# Side-chain swaps in a minibinder for a thioredoxin-like fold protein

The target was a thioredoxin-like fold domain-containing protein from the PVC group.

Target sequence: MLVWSVLAQGKSPDWSSKSNVVTTVATDKIPSSWFYKAKGYEKALELQKETGADIFIVFTRDVPTDQKGLCEWFQQKSLENNKVKKYLKNYLRVEIPLPANPDCQKLAEQFQVGKCPAVFIVQPKGWKQYCKVFSWDNKKPELIEPEALIDSFRTRSSSWYSMQDSESKQ

Starting binder: NLKKLMEKIFKKLQRELAKAILKGDDKKAKEFKKLLLEFIKKAPTDEERPQKIQDVVNVLEMNDVDDKLIKELVRYFKKELQ

In silico complex, binder last:
């Protein structure tokens, strides 16, 4: 847990925790499907300006085989979990398969992606935060429980996402 | 161009800091922290400074640097940027 990150982004270290301005997200304009590849990310950035929504971006890889397996595991278990899926509906969701094409590789270099799956949340001003999606205790990857994963995403997102959680808890 | 070169250097310093920390090379880690601080100080706006700090944090997290060390680094940057 990073105290600065929690304070910094939405929680940004001073400005977001001091901000009295309520951010808004036009949820009715967020597509139900995922954007795909670097051109998909460009479209998500355009919609981010219009909607105010954060972007949830996942970098995936088919080689080496162990990373492919981790990507499939994360996608099939974490992203397809009903609670996680419902929570992420208010994000502009993007998948970047690697290497795919030169533009996808260039984007991965911009994000400094190493091991996949790599997950970031990108706020409207281009501020991005890395999200761990596995626990690596004893050098063995374990899935993070859905509630903890959602909490991790929330703390790395703009303030709107924390305010919606407060209103939607029932 | 020069701006792209400066960003390349900033990103390389982030990766080199992660390597130094993981190797336990405290002397090099201290040197890289100071160099990164200089780049963060040159951010054109106050808003860009937190973004550059977060970029460093992302790279350290992606490289599995211990959370305590990351927190200490953020406190160091915050203190030095006052």
């Amino acid at each position: 847990m990073l105290v600065w990150s929690v304070l910094a982004q939405g929680k940004s270290p001073d400005w977001s925790s001091k901000s009295n301005v309520v951010t808004t997200v036009a949820t009715d304009k967020i597509p139900s499907s995922w954007f795909y590849k670097a051109k998909g990310y460009e479209k998500a950035l355009e919609l981010q300006k219009e909607t105010g929504a954060d972007i949830f971006i996942v970098f995936t890889r088919d080689v080496p085989t162990d990373q492919k397996g981790l990507c499939e595991w994360f996608q099939q278990k974490s992203l397809e979990n009903n609670k996680v899926k419902k929570y992420l509906k208010n994000y502009l969701r993007v998948e970047i398969p690697l290497p795919a094409n030169p533009d996808c590789q260039k984007l991965a270099e911009q994000f400094q992606v190493g091991k996949c799956p790599a997950v970031f949340i990108v706020q409207p001003k281009g501020w991005k935060q890395y999200c761990k999606v596995f626990s690596w205790d004893n050098k063995k990857p374990e899935l993070i429980e859905p509630e903890a994963l959602i909490d991790s995403f929330r703390t790395r997102s703009s303030s709107w996402y924390s305010m919606q959680d407060s209103e939607s808890k029932q | 161009n020069l701006k792209k070169l400066m960003e390349k250097i900033f990103k390389k310093l982030q990766r080199e800091l992660a390597k130094a920390i993981l190797k336990g090379d405290d002397k090099k880690a201290k040197e890289f922290k100071k160099l990164l601080l200089e780049f963060i100080k040159k951010a054109p706006t106050d808003e860009e400074r937190p973004q550059k700090i977060q970029d460093v944090v992302n790279v350290l997290e992606m490289n599995d640097v211990d959370d305590k060390l990351i927190k200490e680094l953020v406190r160091y940057f915050k203190k030095e940027l006052q």

All structures and binding changes described here were computed, and none was checked by measurement.

1. Swapping the binder's V to Y at position 59 and V to I at position 74 was a predicted loss for binding. Y59 lay against target Q112 as valine had, and neither residue at 74 made lasting contact. The binder shifted and its R15 lost a hydrogen bond to Q112, perhaps to accommodate the bulkier ring. The starting design remained the reference, the best so far.

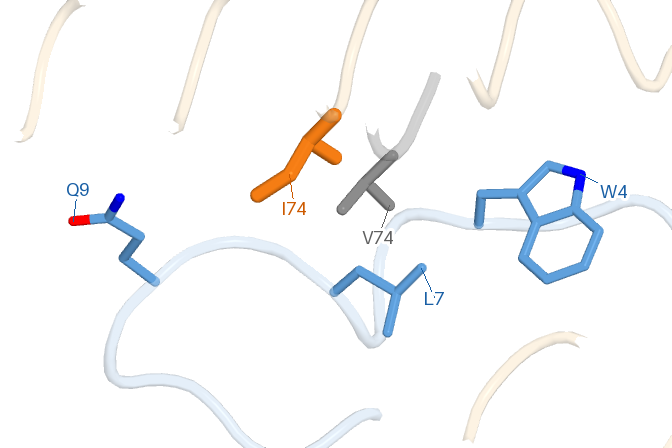
V to I at position 74 near target W4, L7 and Q9, with the old side chain gray, the new orange and the target blue. These views use one predicted model apiece and draw its polar contacts as dashes; the text goes by what most predictions agree on, which may be fewer bonds.

2. With K to E at position 11, P to K at 50, N to L at 58 and D to R at 67, predicted binding fell sharply. The mutant could not be placed reliably on the target. In the reference, binder N58 hydrogen-bonded to the backbone of target K128 and Y130, which a leucine side chain cannot do. That was a plausible cause, though any of the swaps could have contributed.

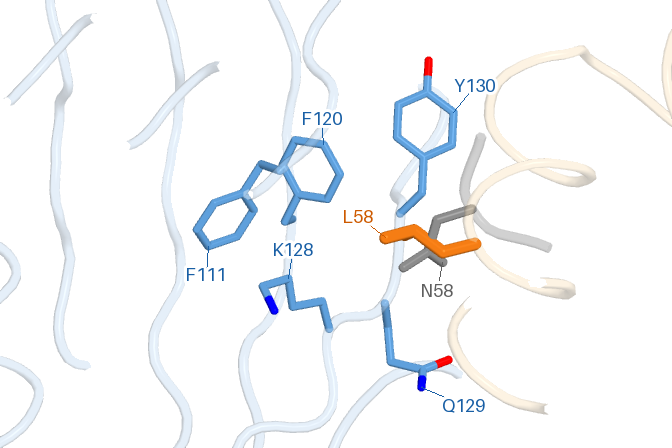
N to L at position 58, with target F111, F120, K128, Q129 and Y130.

3. Changing K to Y at position 11 and I to G at 53 made the binder hold the target about as before in the prediction. Y11 took over lysine's packing against target Q112. The binder moved, bringing its P50 onto target S16 and its V74 and F77 onto target W15, without evident benefit. Neither swap was kept.

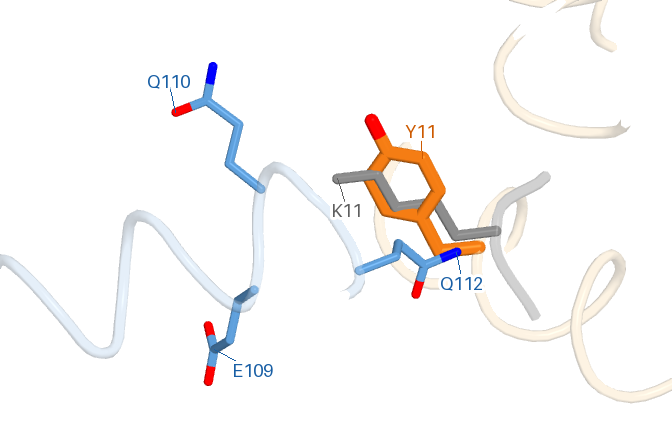
K to Y at position 11, with target E109, Q110 and Q112.

4. Against the reference, Q to V at position 54 with E to W at 61 likely lost by a wide margin. No dependable binding arrangement emerged. Both original residues, on the binder's third helix, had rested along a target strand, Q54 on W127 and Q129, and E61 on Y130. Valine may have been too short, or tryptophan too bulky, to preserve that fit.

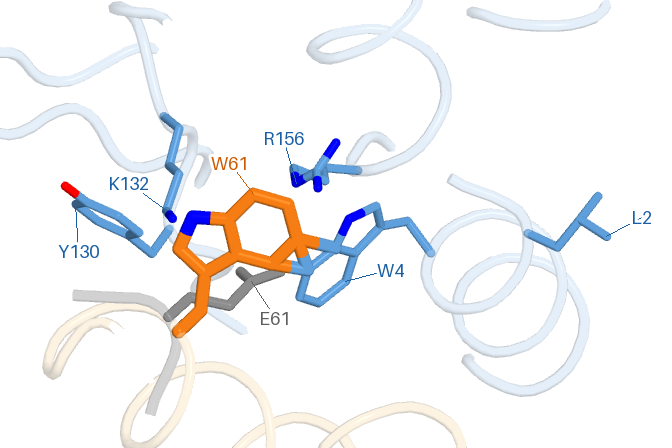
E to W at position 61, with target L2, W4, Y130, K132 and R156.

5. The mutant with P to G at position 50 and D to G at 55 had a modelled grip neither tighter nor looser than before. It gave up proline's packing on target W127 and aspartate's salt bridge to target K128. In the shifted complex, binder K11, Q51 and Q54 found new hydrogen bonds, which may have compensated. The reference stood.

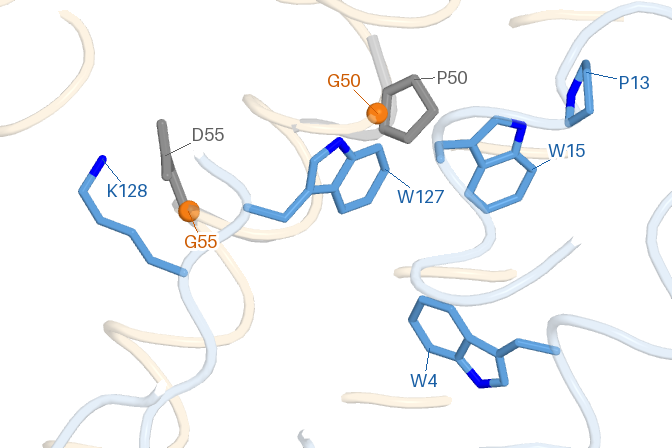
P to G at position 50 and D to G at 55, with target W4, P13, W15, W127 and K128.

6. For Q to N at position 14 and M to Q at 62, the computed verdict was improved binding. N14 preserved the hydrogen bond to target Q112. M62 had only packed against target Q112, F120 and Y130, whereas Q62 hydrogen-bonded to the backbone of Q112 and G114 while lying against V113 and Y130. An amide that satisfied this loop's backbone probably helped, although the swaps were not separated and binder Q51 also gained a bond to the target K128 backbone. This mutant became the reference.

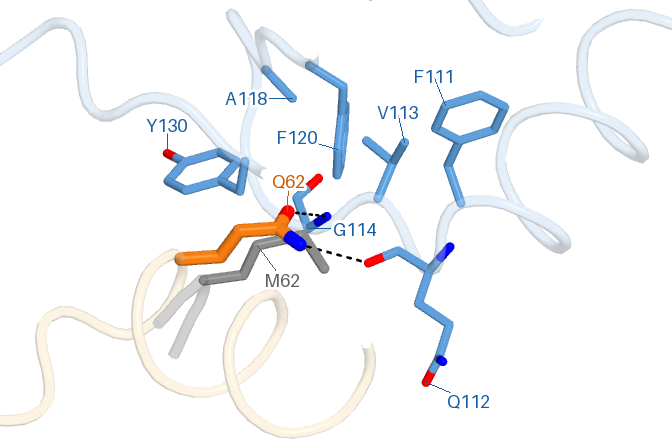
M to Q at position 62, with target F111, Q112, V113, G114, A118, F120 and Y130.

7. Swapping N to D at position 14, P to L at 50, V to A at 59 and E to D at 61 was a large predicted loss. D14 and A59 both let go of target Q112, while L50 met target L7 instead of W15 and W127. D61 stayed on target Y130. The shift also put binder E7 near target E109, so repulsion may have compounded the weakened contact with Q112.

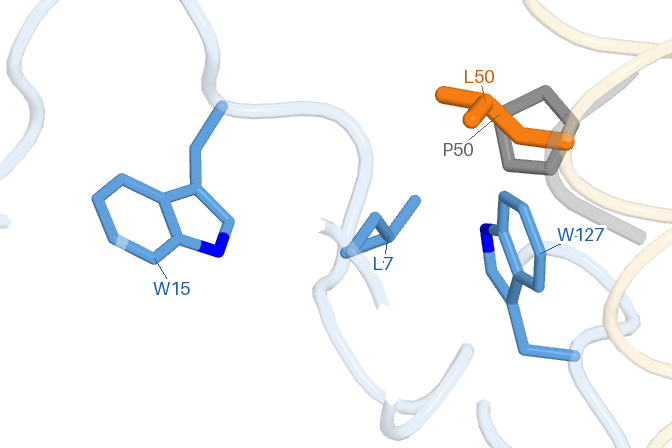
P to L at position 50, with target L7, W15 and W127.

8. When P to G at position 50 and K to E at 68 were applied, predicted binding stayed flat. Glycine only grazed target W15 and W127, where proline had packed, and position 68 stayed clear of the target with either charge. The proline contacts again appeared dispensable, but neither swap was carried forward.

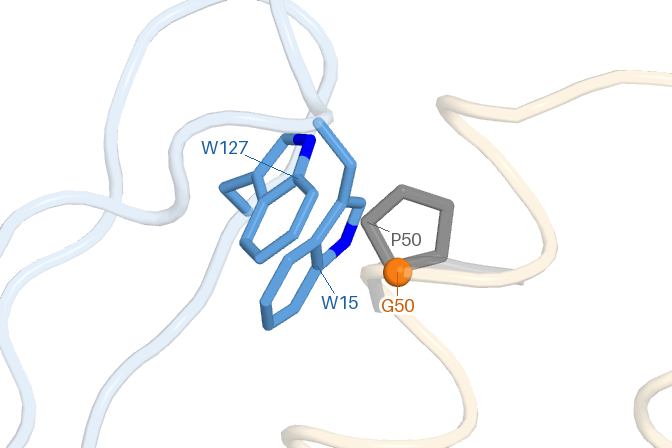
P to G at position 50, with target W15 and W127.

9. Changing K to A at position 11 and P to G at 50 made the binder a better partner in the prediction. A11 still packed on target Q112 but lacked lysine's hydrogen bond to the target E109 backbone, and G50 again only brushed the two tryptophans. Binder Q51 lost its backbone bond too, so the contacts did not explain the gain. Glycine's earlier ties hinted that the small residue at 11 mattered, without isolating it. Both swaps entered the reference.

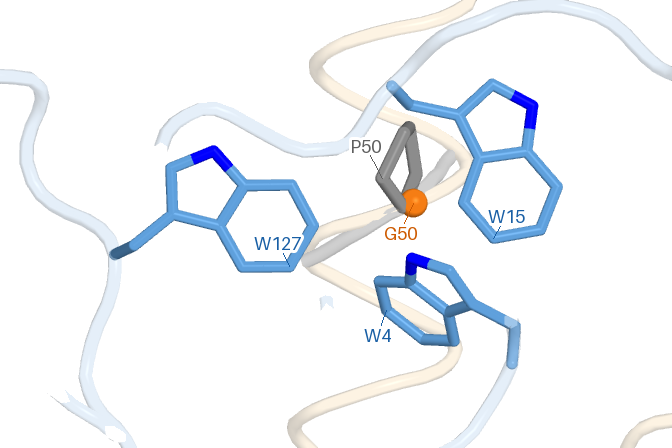
P to G at position 50, with target W4, W15 and W127.

10. Against that reference, D to E at position 55 with N to A at 58 likely lost heavily. E55 retained the salt bridge to target K128 and added a hydrogen bond to target Q112. A58, however, forfeited asparagine's bonds to the target K128 and Y130 backbone and most of its packing on F120, Q129 and Y130. As in mutant 2, removal of this amide was the natural suspect.

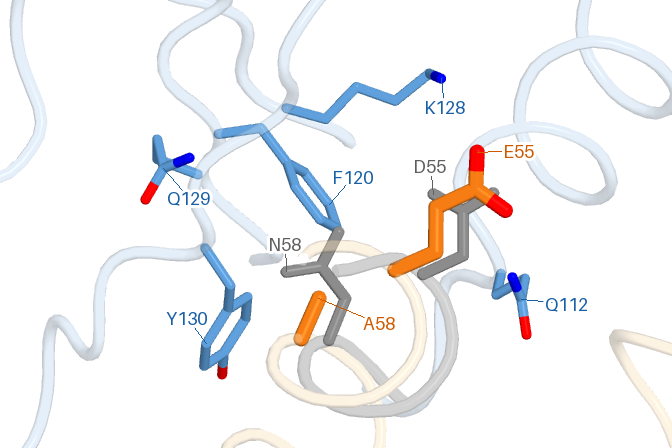
N to A at position 58 and D to E at 55, with target Q112, F120, K128, Q129 and Y130.

11. With I to L at position 53 and Q to E at 54, the modelled grip was looser than before. L53 lost isoleucine's contact with target W15. E54 stayed on target W127 and traded Q129 for packing on W4 and hydrogen bonds to S17 and the K128 backbone. These bonds may not have repaid the cost of drawing a charged group out of water.

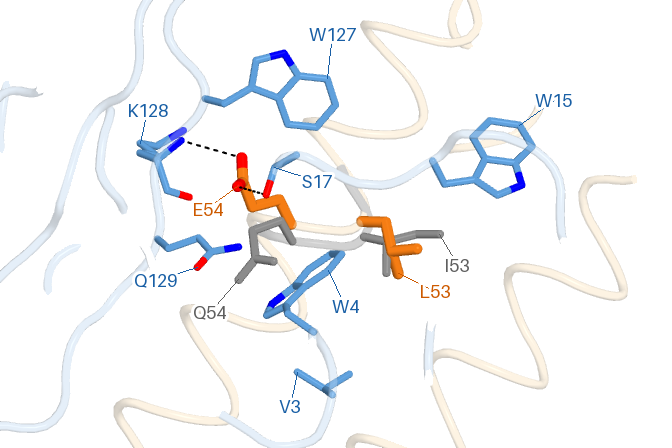
Q to E at position 54 and I to L at 53, with target V3, W4, W15, S17, W127, K128 and Q129.

12. For N to S at position 14 and Q to N at 62, the computed verdict was much worsened binding. S14 lost the hydrogen bond to target Q112. N62 bonded to target Y130 and the backbone of G114 and K115, but abandoned Q112 and V113. Both shorter side chains thus withdrew from Q112, which a new salt bridge from binder D64 to target K115 apparently could not offset.

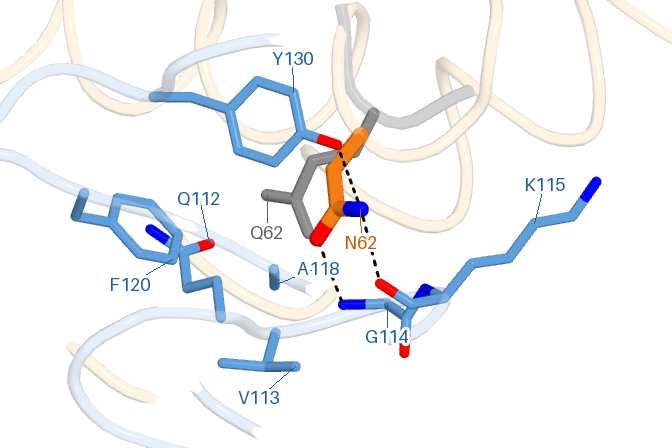
Q to N at position 62, with target Q112, V113, G114, K115, A118, F120 and Y130.

13. Swapping Q to Y at position 62 and Q to T at 82 was a large predicted loss. The binder's terminal residue 82 scarcely met the target in either form. Y62, like N62, bonded to the target backbone at G114 and K115 and left Q112 and V113. That both a smaller and a larger residue did so suggested that glutamine's particular reach suited this loop.

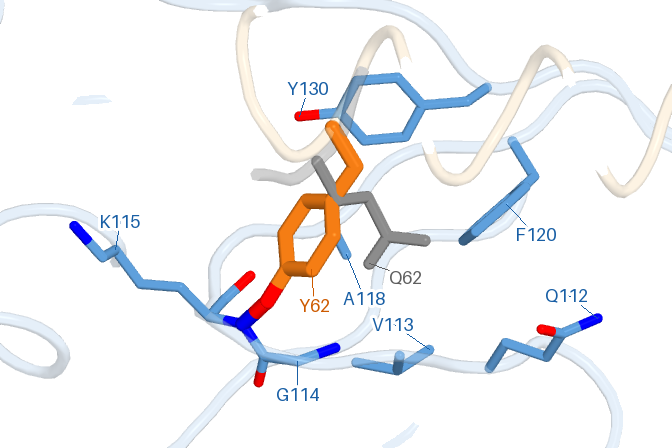
Q to Y at position 62, with target Q112, V113, G114, K115, A118, F120 and Y130.

14. With D to E at position 46 and V to E at 59, predicted binding went down. D46 had packed against target P13 and W15, while E46 only skimmed W15. E59 largely lost valine's contact with target Q112. Either loss could have mattered, and the reference was unchanged.

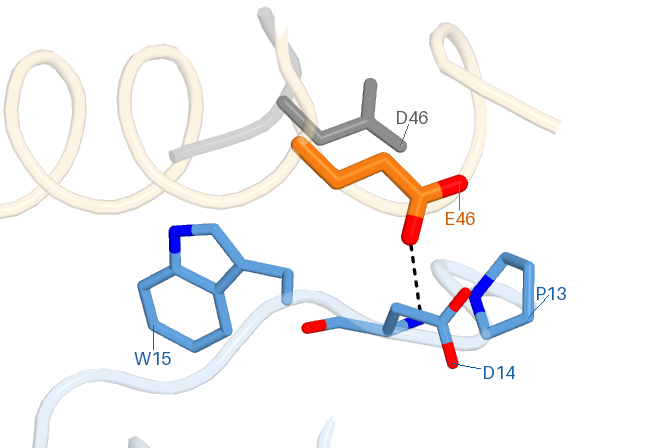
D to E at position 46, with target P13, D14 and W15.

15. Changing D to F at position 55, V to L at 57, K to D at 71 and R to S at 75 made the binder hold the target better in the prediction. F55 exchanged the salt bridge to target K128 for packing against F111, Q112 and K128. L57 reached target L7, which valine had not, and binder I53 joined it there. Positions 71 and 75 remained off the interface. Added nonpolar contact was the likeliest explanation, though no swap was tested alone. All four entered the reference.

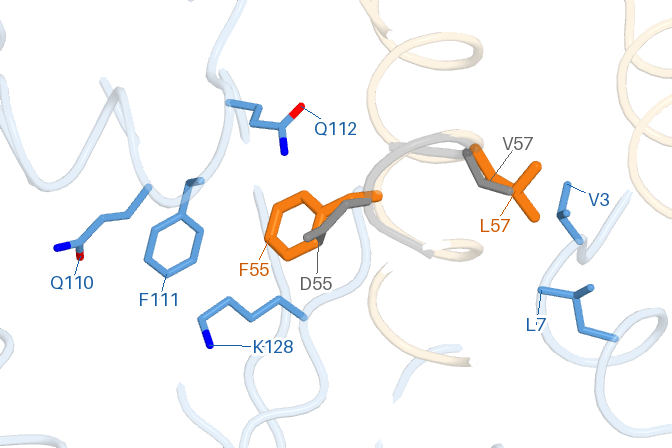
D to F at position 55 and V to L at 57, with target V3, L7, Q110, F111, Q112 and K128.

16. Against the reference, D to I at position 46 with G to P at 50 likely lost on binding. Neither residue at 46 held the target. Proline regained its packing on target W15 and W127, but the binder shifted and its I53 left target L7. The rigid ring may have favored a placement less suited to the new nonpolar contacts.

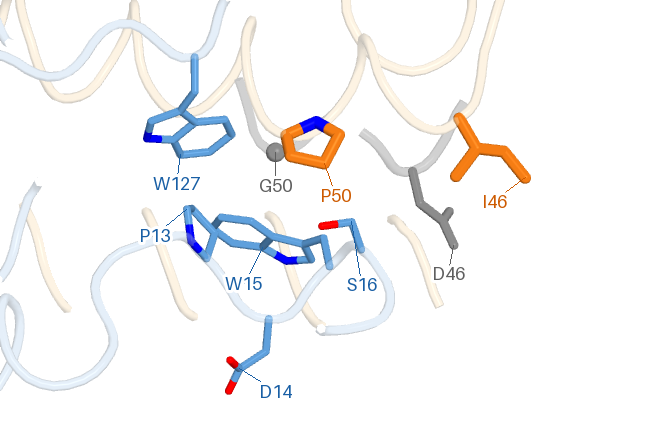
G to P at position 50 and D to I at 46, with target P13, D14, W15, S16 and W127.

Mutant 15 was the best design overall, predicted to bind far better than the start. It combined the swaps of mutants 6, 9 and 15.

Final binder: NLKKLMEKIFAKLNRELAKAILKGDDKKAKEFKKLLLEFIKKAPTDEERGQKIQFVLNVLEQNDVDDKLIDELVSYFKKELQ

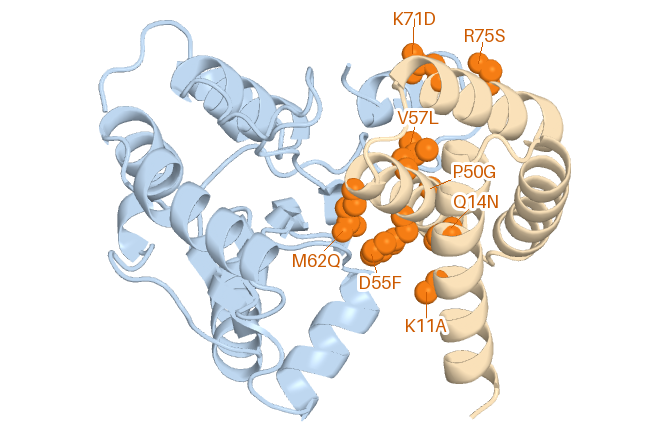
The final complex, with the target pale blue, the binder pale orange and side chains that differ from the start as orange spheres.

The predictions favored a binder whose third helix addressed the target's backbone with neutral amides. Binder N58 bonded to the strand at K128 and Y130, supported by Q51 at K128, and Q62 bonded to the loop at Q112 and G114. Binder Q54 and E61 packed along the strand, and D64 paired with target K132. Around target Q112, the favored residues were a small A11, a hydrogen-bonding N14 and a compact V59. Nonpolar side chains completed the interface, with F55 against target F111 and with I53, L57 and V74 against target L7, while glycine sufficed at 50.

Because swaps came in groups, the cautions are inferences. The predictions disfavored mutants that removed the amide at 58, replaced glutamine at 54 or 62, or loosened the contacts of 14 and 59 with target Q112. A new hydrogen bond or salt bridge elsewhere did not make up for those changes.